Scientist: The target is an HPt domain-containing protein from Psychrosphaera, and the binder is a nanobody.

Target sequence: MKNTFCVDDLIMNFEGLPEVMLIDALESYCSEAQVYITELRSADLETSVRHAHSVKTMSKMVGARFMATICEEFEKTEGSGKVKKEHILAHWPEVKIEIETYVASLKY

Starting design: QVQLVETGGGLVQPGGSLRLSCTASGFNLLFSVWTWYRQAPGKQRELVAVISFTGRNTNYTDSVRGRFTISRDNTKNMVYLQMNSLKPEDTAVYYCNVVGLDSWGQGTQVTVSS

A model of the two together, with the target as the first chain:
Amino acid sequence: MKNTFCVDDLIMNFEGLPEVMLIDALESYCSEAQVYITELRSADLETSVRHAHSVKTMSKMVGARFMATICEEFEKTEGSGKVKKEHILAHWPEVKIEIETYVASLKY
Amino acid sequence: QVQLVETGGGLVQPGGSLRLSCTASGFNLLFSVWTWYRQAPGKQRELVAVISFTGRNTNYTDSVRGRFTISRDNTKNMVYLQMNSLKPEDTAVYYCNVVGLDSWGQGTQVTVSS
Repeated sequence: MKNTFCVDDLIMNFEGLPEVMLIDALESYCSEAQVYITELRSADLETSVRHAHSVKTMSKMVGARFMATICEEFEKTEGSGKVKKEHILAHWPEVKIEIETYVASLKY
Repeated sequence: QVQLVETGGGLVQPGGSLRLSCTASGFNLLFSVWTWYRQAPGKQRELVAVISFTGRNTNYTDSVRGRFTISRDNTKNMVYLQMNSLKPEDTAVYYCNVVGLDSWGQGTQVTVSS
């Protein structure tokens, strides 16, 4: 799917930093964003907006463009627009697997 | 607009200590990778320290390893650089930044005078 995970954004964002920090950021994204995603399922609207903000910020850092885009739209409209929290929940497994696969490829 | 504010610089004797603070306004950057850079006159800006957004991982340039400590307080949206055993070669303007952010604060001057 277009813009799911952009490696070029990730590399540009971490240009000039030790590679260990890039790998740590990817692994931390998968574990920390998962916490917010899990809480999102049952969160009220106010909490859901704050969680979308956090997932947006983390997604931009690692180059997860589509996740960042849908989280931003949900945040801006506070769930009243076309993007609902269910879109965020549905996309998360796809982006997580792509990032985990990329991390595995770096560790060889 | 995100604004980065560095504070805590000053004039100190060799062997002294300073603690730099960094805040970001206009945006919650809690879950970002934070950096400290420094720039001495006539030199390129160099990385000093980096801390992961969980705080579990840090890295330092060799010349400051063991003397400087980067830390973060996520509840206050603050990042710190504790600088001990300061040397004249540490004299520079110090900047904090966030990975992926393409803007800089004014920095804070650290001067170590023998």

How does it sit?

Colleague: Mostly against helices. Numbering sequentially along each chain, the binder's CDR1 meets target His53 through Phe27 and Asn28, Tyr36, Ser54 and Met58 through Phe31, and Phe14 and Met61 through Val33. In CDR2, Val50 touches target Met21, Phe53 lies across Ser28, Glu32, Met58 and Met61, Thr54 meets Glu32, and Asn57 hydrogen-bonds to Asp24. Framework Leu47 reaches target Leu17, and Val99 in CDR3 rests on Asn13 and Phe14. All structures and binding changes here are computed, not measured in a lab.

Scientist: I need a binder at least as good as this one. Does S32G clear that bar?

Colleague: Yes, it is predicted to surpass it. Binder Ser32 in CDR1 only grazes target Thr57 and Met61, and glycine still grazes Met61. The gains come in CDR2, where Ser52 meets target Asp24, and Thr54 and the Phe53 backbone hydrogen-bond to it. Removing the side chain may let the loops settle differently. S32G is carried forward.

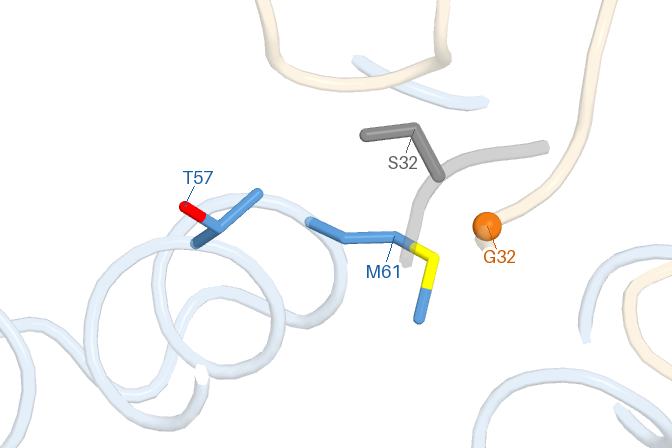
S32G near target Thr57 and Met61, with the old side chain gray, the new one orange and target residues blue. Throughout, dashed lines are the polar contacts of just the one model drawn; some don't hold up in repeat predictions, and the text doesn't count them.

Scientist: Does N28T reduce binding?

Colleague: No, predicted binding holds. In the best design so far, this CDR1 asparagine hydrogen-bonds to the backbone of target Arg50, while threonine merely brushes His53. That bond seems dispensable, but with no gain, Asn28 stays.

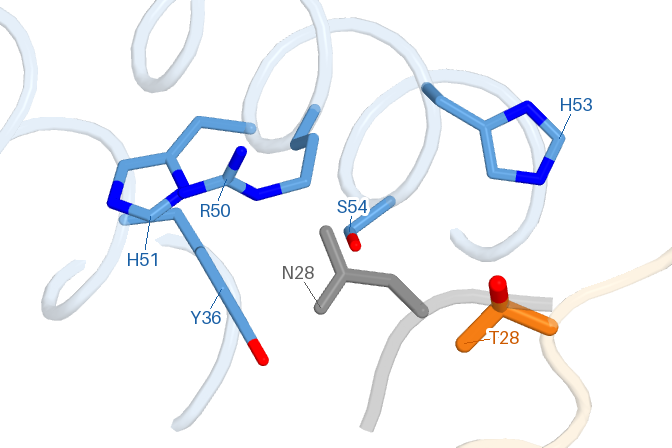
N28T beside target Arg50 and His53.

Scientist: Is N59Y with V99S an upgrade?

Colleague: No, a large predicted downgrade, with no reliable placement on the target. Binder Asn59 in CDR2 normally touches target Pro18, and Val99 sits against Asn13, Phe14 and Met61. A small polar serine may cover that largely greasy patch poorly, though tyrosine could share the blame.

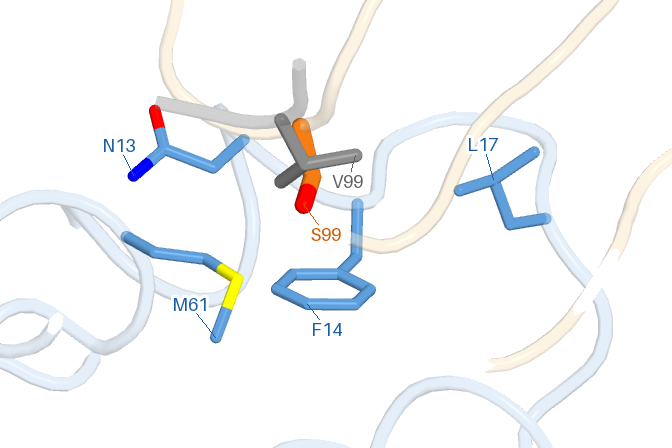
V99S with target Asn13, Phe14, Leu17 and Met61.

Scientist: Tell me whether N59R affects binding.

Colleague: It seems to: predicted binding weakens. Arginine keeps the contact with target Pro18 and adds Met21, so lost contacts don't explain it. Perhaps a charge is unwelcome beside those nonpolar residues.

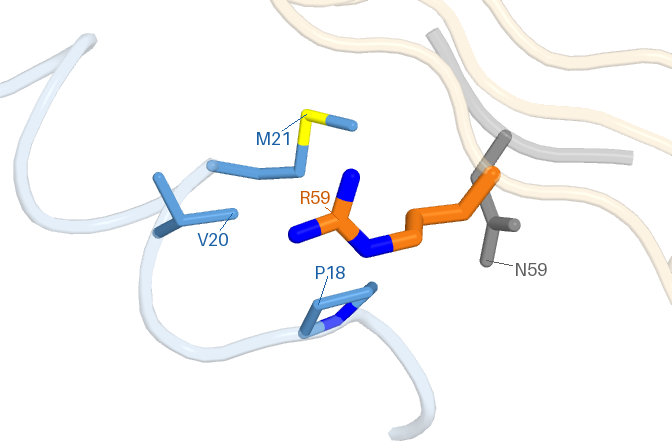
N59R near target Pro18, Val20 and Met21.

Scientist: Would N57D strengthen the grip?

Colleague: Yes, the modelled grip strengthens. Binder Asn57 now touches target Val20 and Met21. Aspartate, similar in size but negative, keeps only Val20, while binder Ser52 shifts from target Asp24 to Met21. These small rearrangements offer no clear reason for the gain. N57D joins S32G in the best design so far.

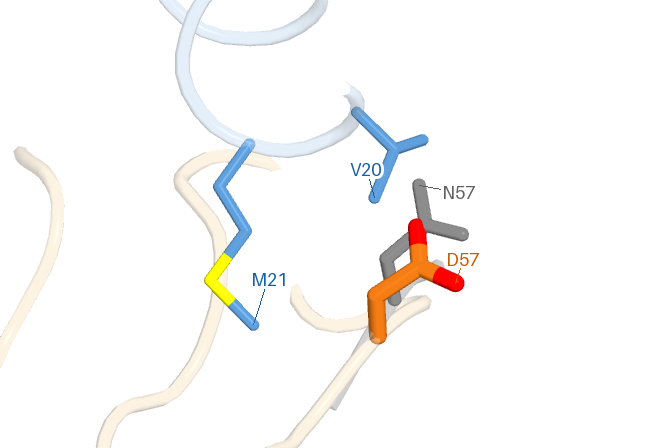
N57D beside target Val20 and Met21.

Scientist: Does the S52D variant at least match that design?

Colleague: No, it is predicted to fall far short. Serine touches target Met21, whereas aspartate puts a negative charge near target Asp24, and binder Asp57 ends up close to it too. Binder Phe53 and Thr54 lose their hydrogen bonds to Asp24. Repulsion probably contributes, and the larger side chain may also crowd the loop.

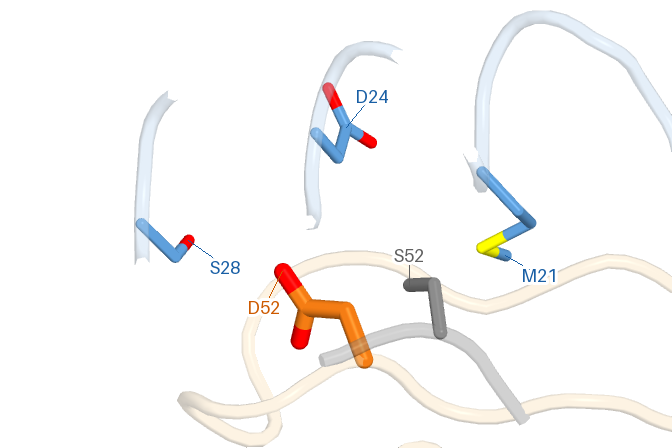
S52D with target Met21, Asp24 and Ser28.

Scientist: Do F31Y and S52H together reduce binding?

Colleague: Yes, sharply in the prediction, which finds no trustworthy binding arrangement. Binder Phe31 ordinarily lies against target Ser54 and Met58. Tyrosine adds a polar hydroxyl there, and histidine puts a ring where little Ser52 meets target Met21. Either could disrupt the fit.

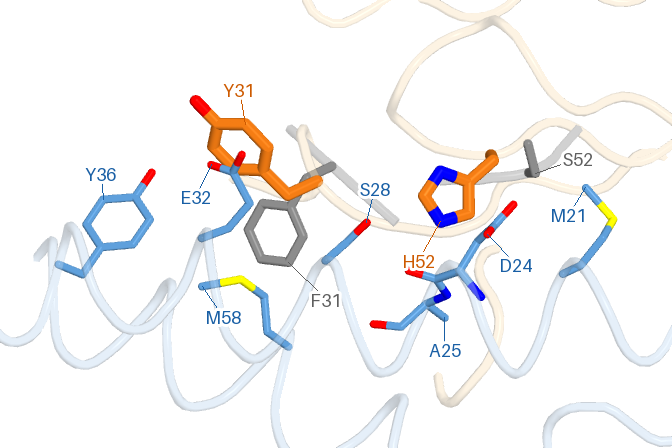
F31Y and S52H among target Met21, Asp24, Tyr36 and Met58.

Scientist: Is L29F with S52R an upgrade?

Colleague: No, a steep predicted downgrade, and the complex is again uncertain. Binder Leu29 in CDR1 has no consistent target contact to lose. Arginine at 52 might be expected to pair with target Asp24, but may be too big for serine's place. This round can't separate the two mutations.

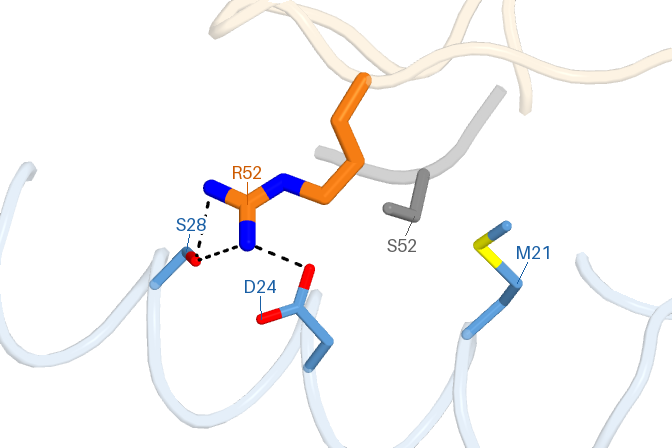
S52R near target Met21, Asp24 and Ser28.

Scientist: Tell me whether T54R with G100D affects binding.

Colleague: It seems to: predicted binding drops heavily, leaving no dependable pose. Binder Thr54 hydrogen-bonds to target Asp24 through both backbone and side chain, a short-range geometry that arginine probably can't copy despite its complementary charge. Aspartate also adds bulk and charge in CDR3, where Gly100 skims target Asn13, Lys60 and Met61. Either might be responsible.

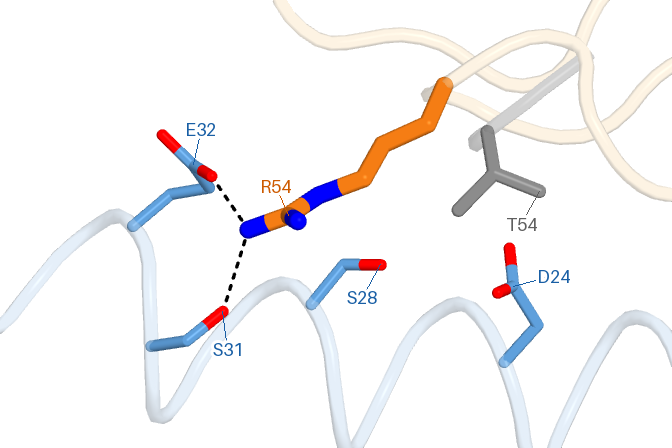
T54R with target Asp24, Ser28 and Glu32.

Scientist: Would V99L strengthen the grip?

Colleague: No, the predicted grip weakens greatly, and the binder has no convincing position. Valine fits against target Asn13, Phe14 and Met61. Leucine is also hydrophobic, but it is longer and branches farther from the backbone, so this spot appears to depend on shape.

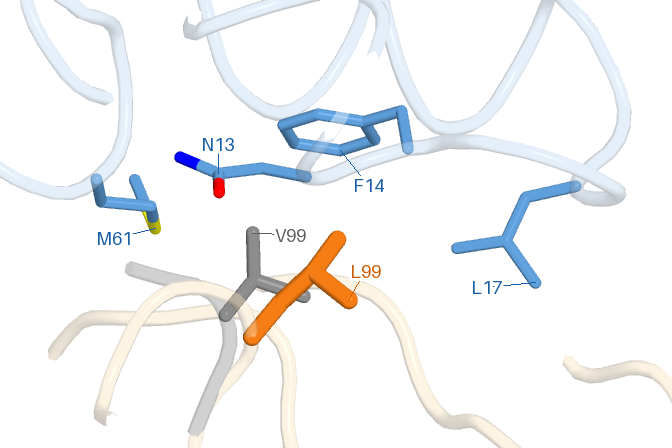
V99L with target Asn13, Phe14, Leu17 and Met61.

Scientist: Does T54M with D57K meet the standard of the best design so far?

Colleague: No, it falls short in the prediction. Methionine touches target Glu32 and gives up threonine's hydrogen bonds to Asp24, and the binder's Phe53 backbone loses its bond too. Lysine keeps target Val20 and reaches Asp24, and binder Ser52 gains a hydrogen bond there. Those gains apparently don't compensate, though neither mutation is isolated.

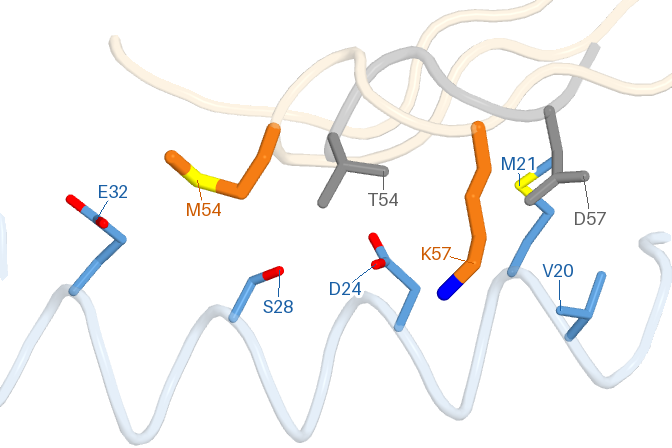
T54M and D57K near target Val20, Asp24 and Glu32.

Scientist: Do G32Y and T54S reduce binding?

Colleague: Yes, they reduce predicted binding. Tyrosine presses on target Met61, which glycine only grazes. Serine keeps both hydrogen bonds to target Asp24 but loses threonine's close packing, and binder Asp57 moves near that like charge. The cost could come from bulk at 32, the missing methyl at 54, or both.

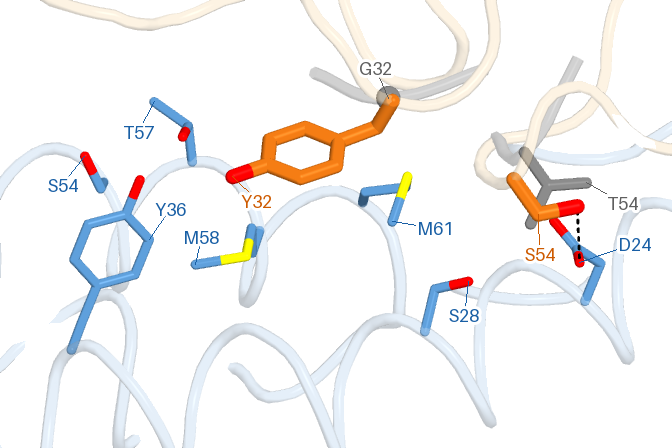
G32Y and T54S with target Asp24, Met58 and Met61.

Scientist: Is S52L with G100S an upgrade?

Colleague: No, a major predicted downgrade. Leucine trades target Met21 for Asp24 and Ala25, while serine at 100 settles against Asn13. Binder Phe53 loses its backbone bond to Asp24 and its contact with Met61, although it gains Tyr29. A bigger residue at 52 may displace CDR2, which fits every replacement there so far, but G100S could contribute.

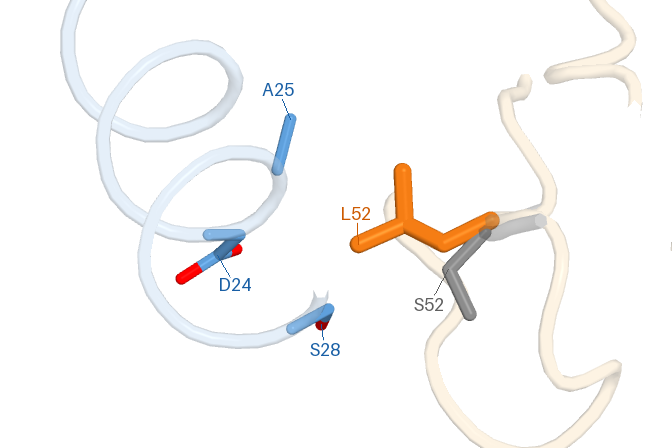
S52L near target Asp24, Ala25 and Ser28, with the old binder laid onto the new pose.

Scientist: Tell me whether T54F affects binding.

Colleague: It seems to: modelled binding weakens. The ring rests on target Ser28 and Glu32, and this position's hydrogen bonds to Asp24 disappear. As a lone mutation, it suggests that extra hydrophobic surface is a poor substitute for threonine's polar fit.

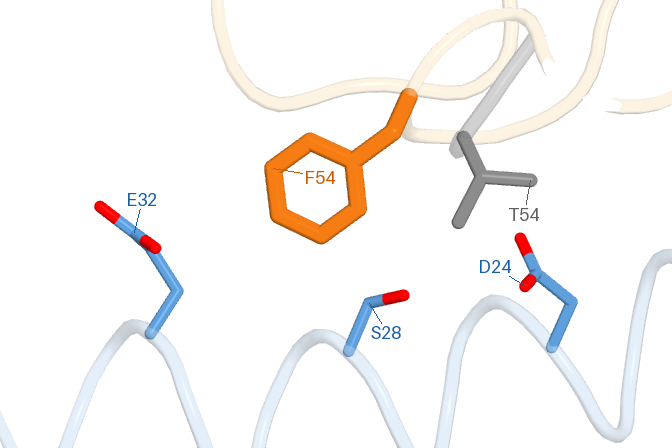
T54F with target Asp24, Ser28 and Glu32.

Scientist: Would W34K with F53H strengthen the grip?

Colleague: Yes, the predicted grip strengthens. Neither tryptophan nor lysine at CDR1 position 34 holds a lasting target contact. Histidine at 53 keeps the backbone bond to target Asp24 and the contacts with Ser28 and Glu32, but releases Met61. Binder Phe31 gains target Ser28, Tyr29 and Met61, while Ser52 loses Met21. A smaller, more polar ring may suit those polar neighbors and make room for Phe31, but W34K could act indirectly, so neither gets sole credit. Both are carried forward.

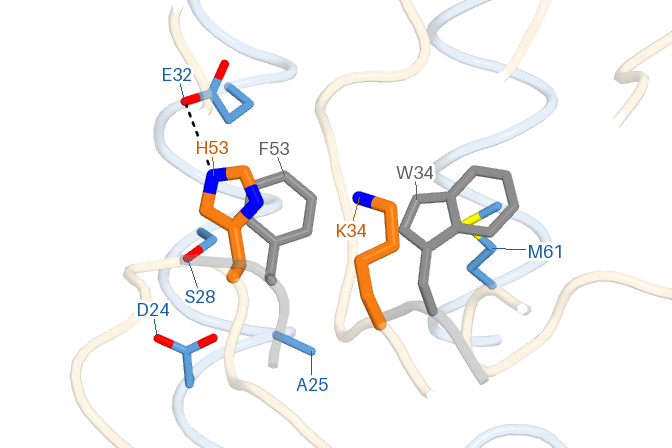
W34K and F53H, with target Asp24, Ser28, Glu32 and Met61.

Scientist: Is the N28G variant at least as good as that design?

Colleague: Yes, it is predicted to match it. Binder Asn28 now leans on target Tyr36. Glycine makes only faint contact with Tyr36, Ser54 and Met58, and binder Phe27 loses target His53. As with threonine, the asparagine side chain seems to matter little. The best design so far is unchanged.

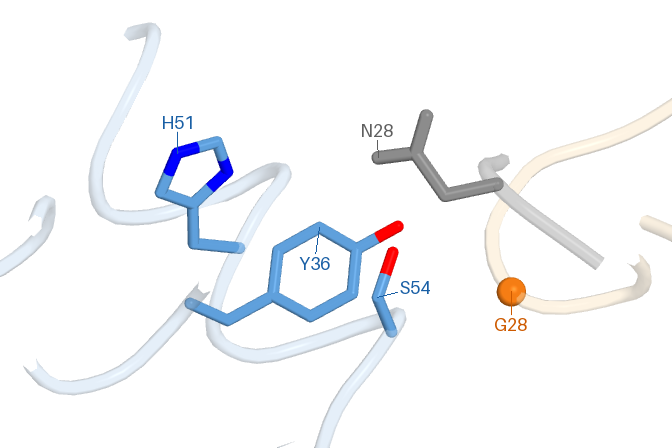
N28G near target Tyr36, His51 and Ser54.

Scientist: Do N28P and V99I reduce binding?

Colleague: Yes, the predicted loss is large. Proline drops the contact with target Tyr36, while isoleucine touches Asn13, Phe14 and Leu17 just as valine does. The contacts explain little. Proline may constrain CDR1's backbone, or isoleucine's extra carbon may strain the fit, as leucine's seems to.

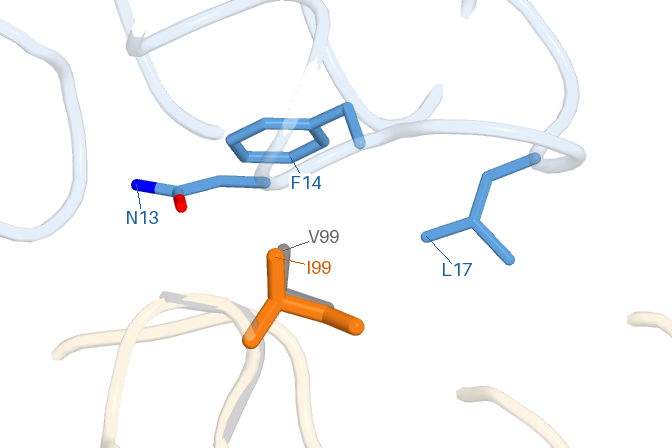
V99I with target Asn13, Phe14 and Leu17.

Scientist: Is F31I an upgrade?

Colleague: No, a predicted downgrade. Binder Phe31 spans target Ser28, Tyr29, Glu32, Met58, Met61 and Val62, and isoleucine retains only Met58. Both are hydrophobic, so the ring's breadth and reach are probably what count.

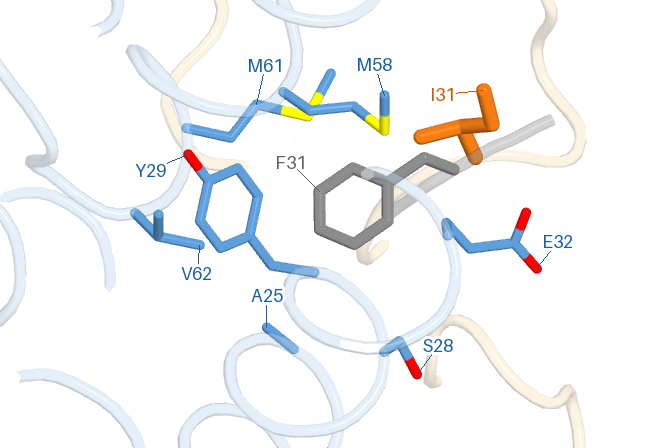
F31I among target Ser28, Tyr29, Glu32, Met58, Met61 and Val62.

Scientist: Which design comes out best overall?

Colleague: The one carrying S32G, W34K, F53H and N57D. Its predicted binding is far better than the start's, and its interface is modelled with confidence.

Final design: QVQLVETGGGLVQPGGSLRLSCTASGFNLLFGVKTWYRQAPGKQRELVAVISHTGRDTNYTDSVRGRFTISRDNTKNMVYLQMNSLKPEDTAVYYCNVVGLDSWGQGTQVTVSS

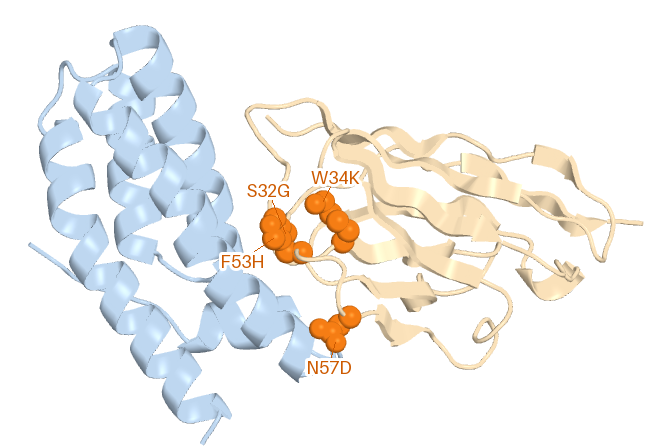
The whole final complex, with the target pale blue, the binder pale orange and side chains that differ from the start as orange spheres.

Scientist: So what does this target want from a binder?

Colleague: The predictions favor hydrophobic side chains of the right shape around a polar anchor. Binder position 31 does best with phenylalanine against the target's Tyr29, Met58, Met61 and Val62, and position 99 with valine against Asn13, Phe14 and Leu17. Binder Val33 and Val50 cover target Met21, and Val98 and Leu101 meet Met61.

The anchor is target Asp24, held by the backbone of binder residue 53 and by Thr54, with a small serine at 52 alongside. The predictions also favor glycine at 32, aspartate at 57, and histidine at 53 together with lysine at 34. Position 28 tolerates threonine or glycine.

They argue against enlarging 52, bringing negative charge close to target Asp24, replacing Thr54 with a bulky residue, putting arginine at 59, or giving up the ring at 31. Even a conservative swap at 99 can be costly, and new contacts alone are no sign of better predicted binding.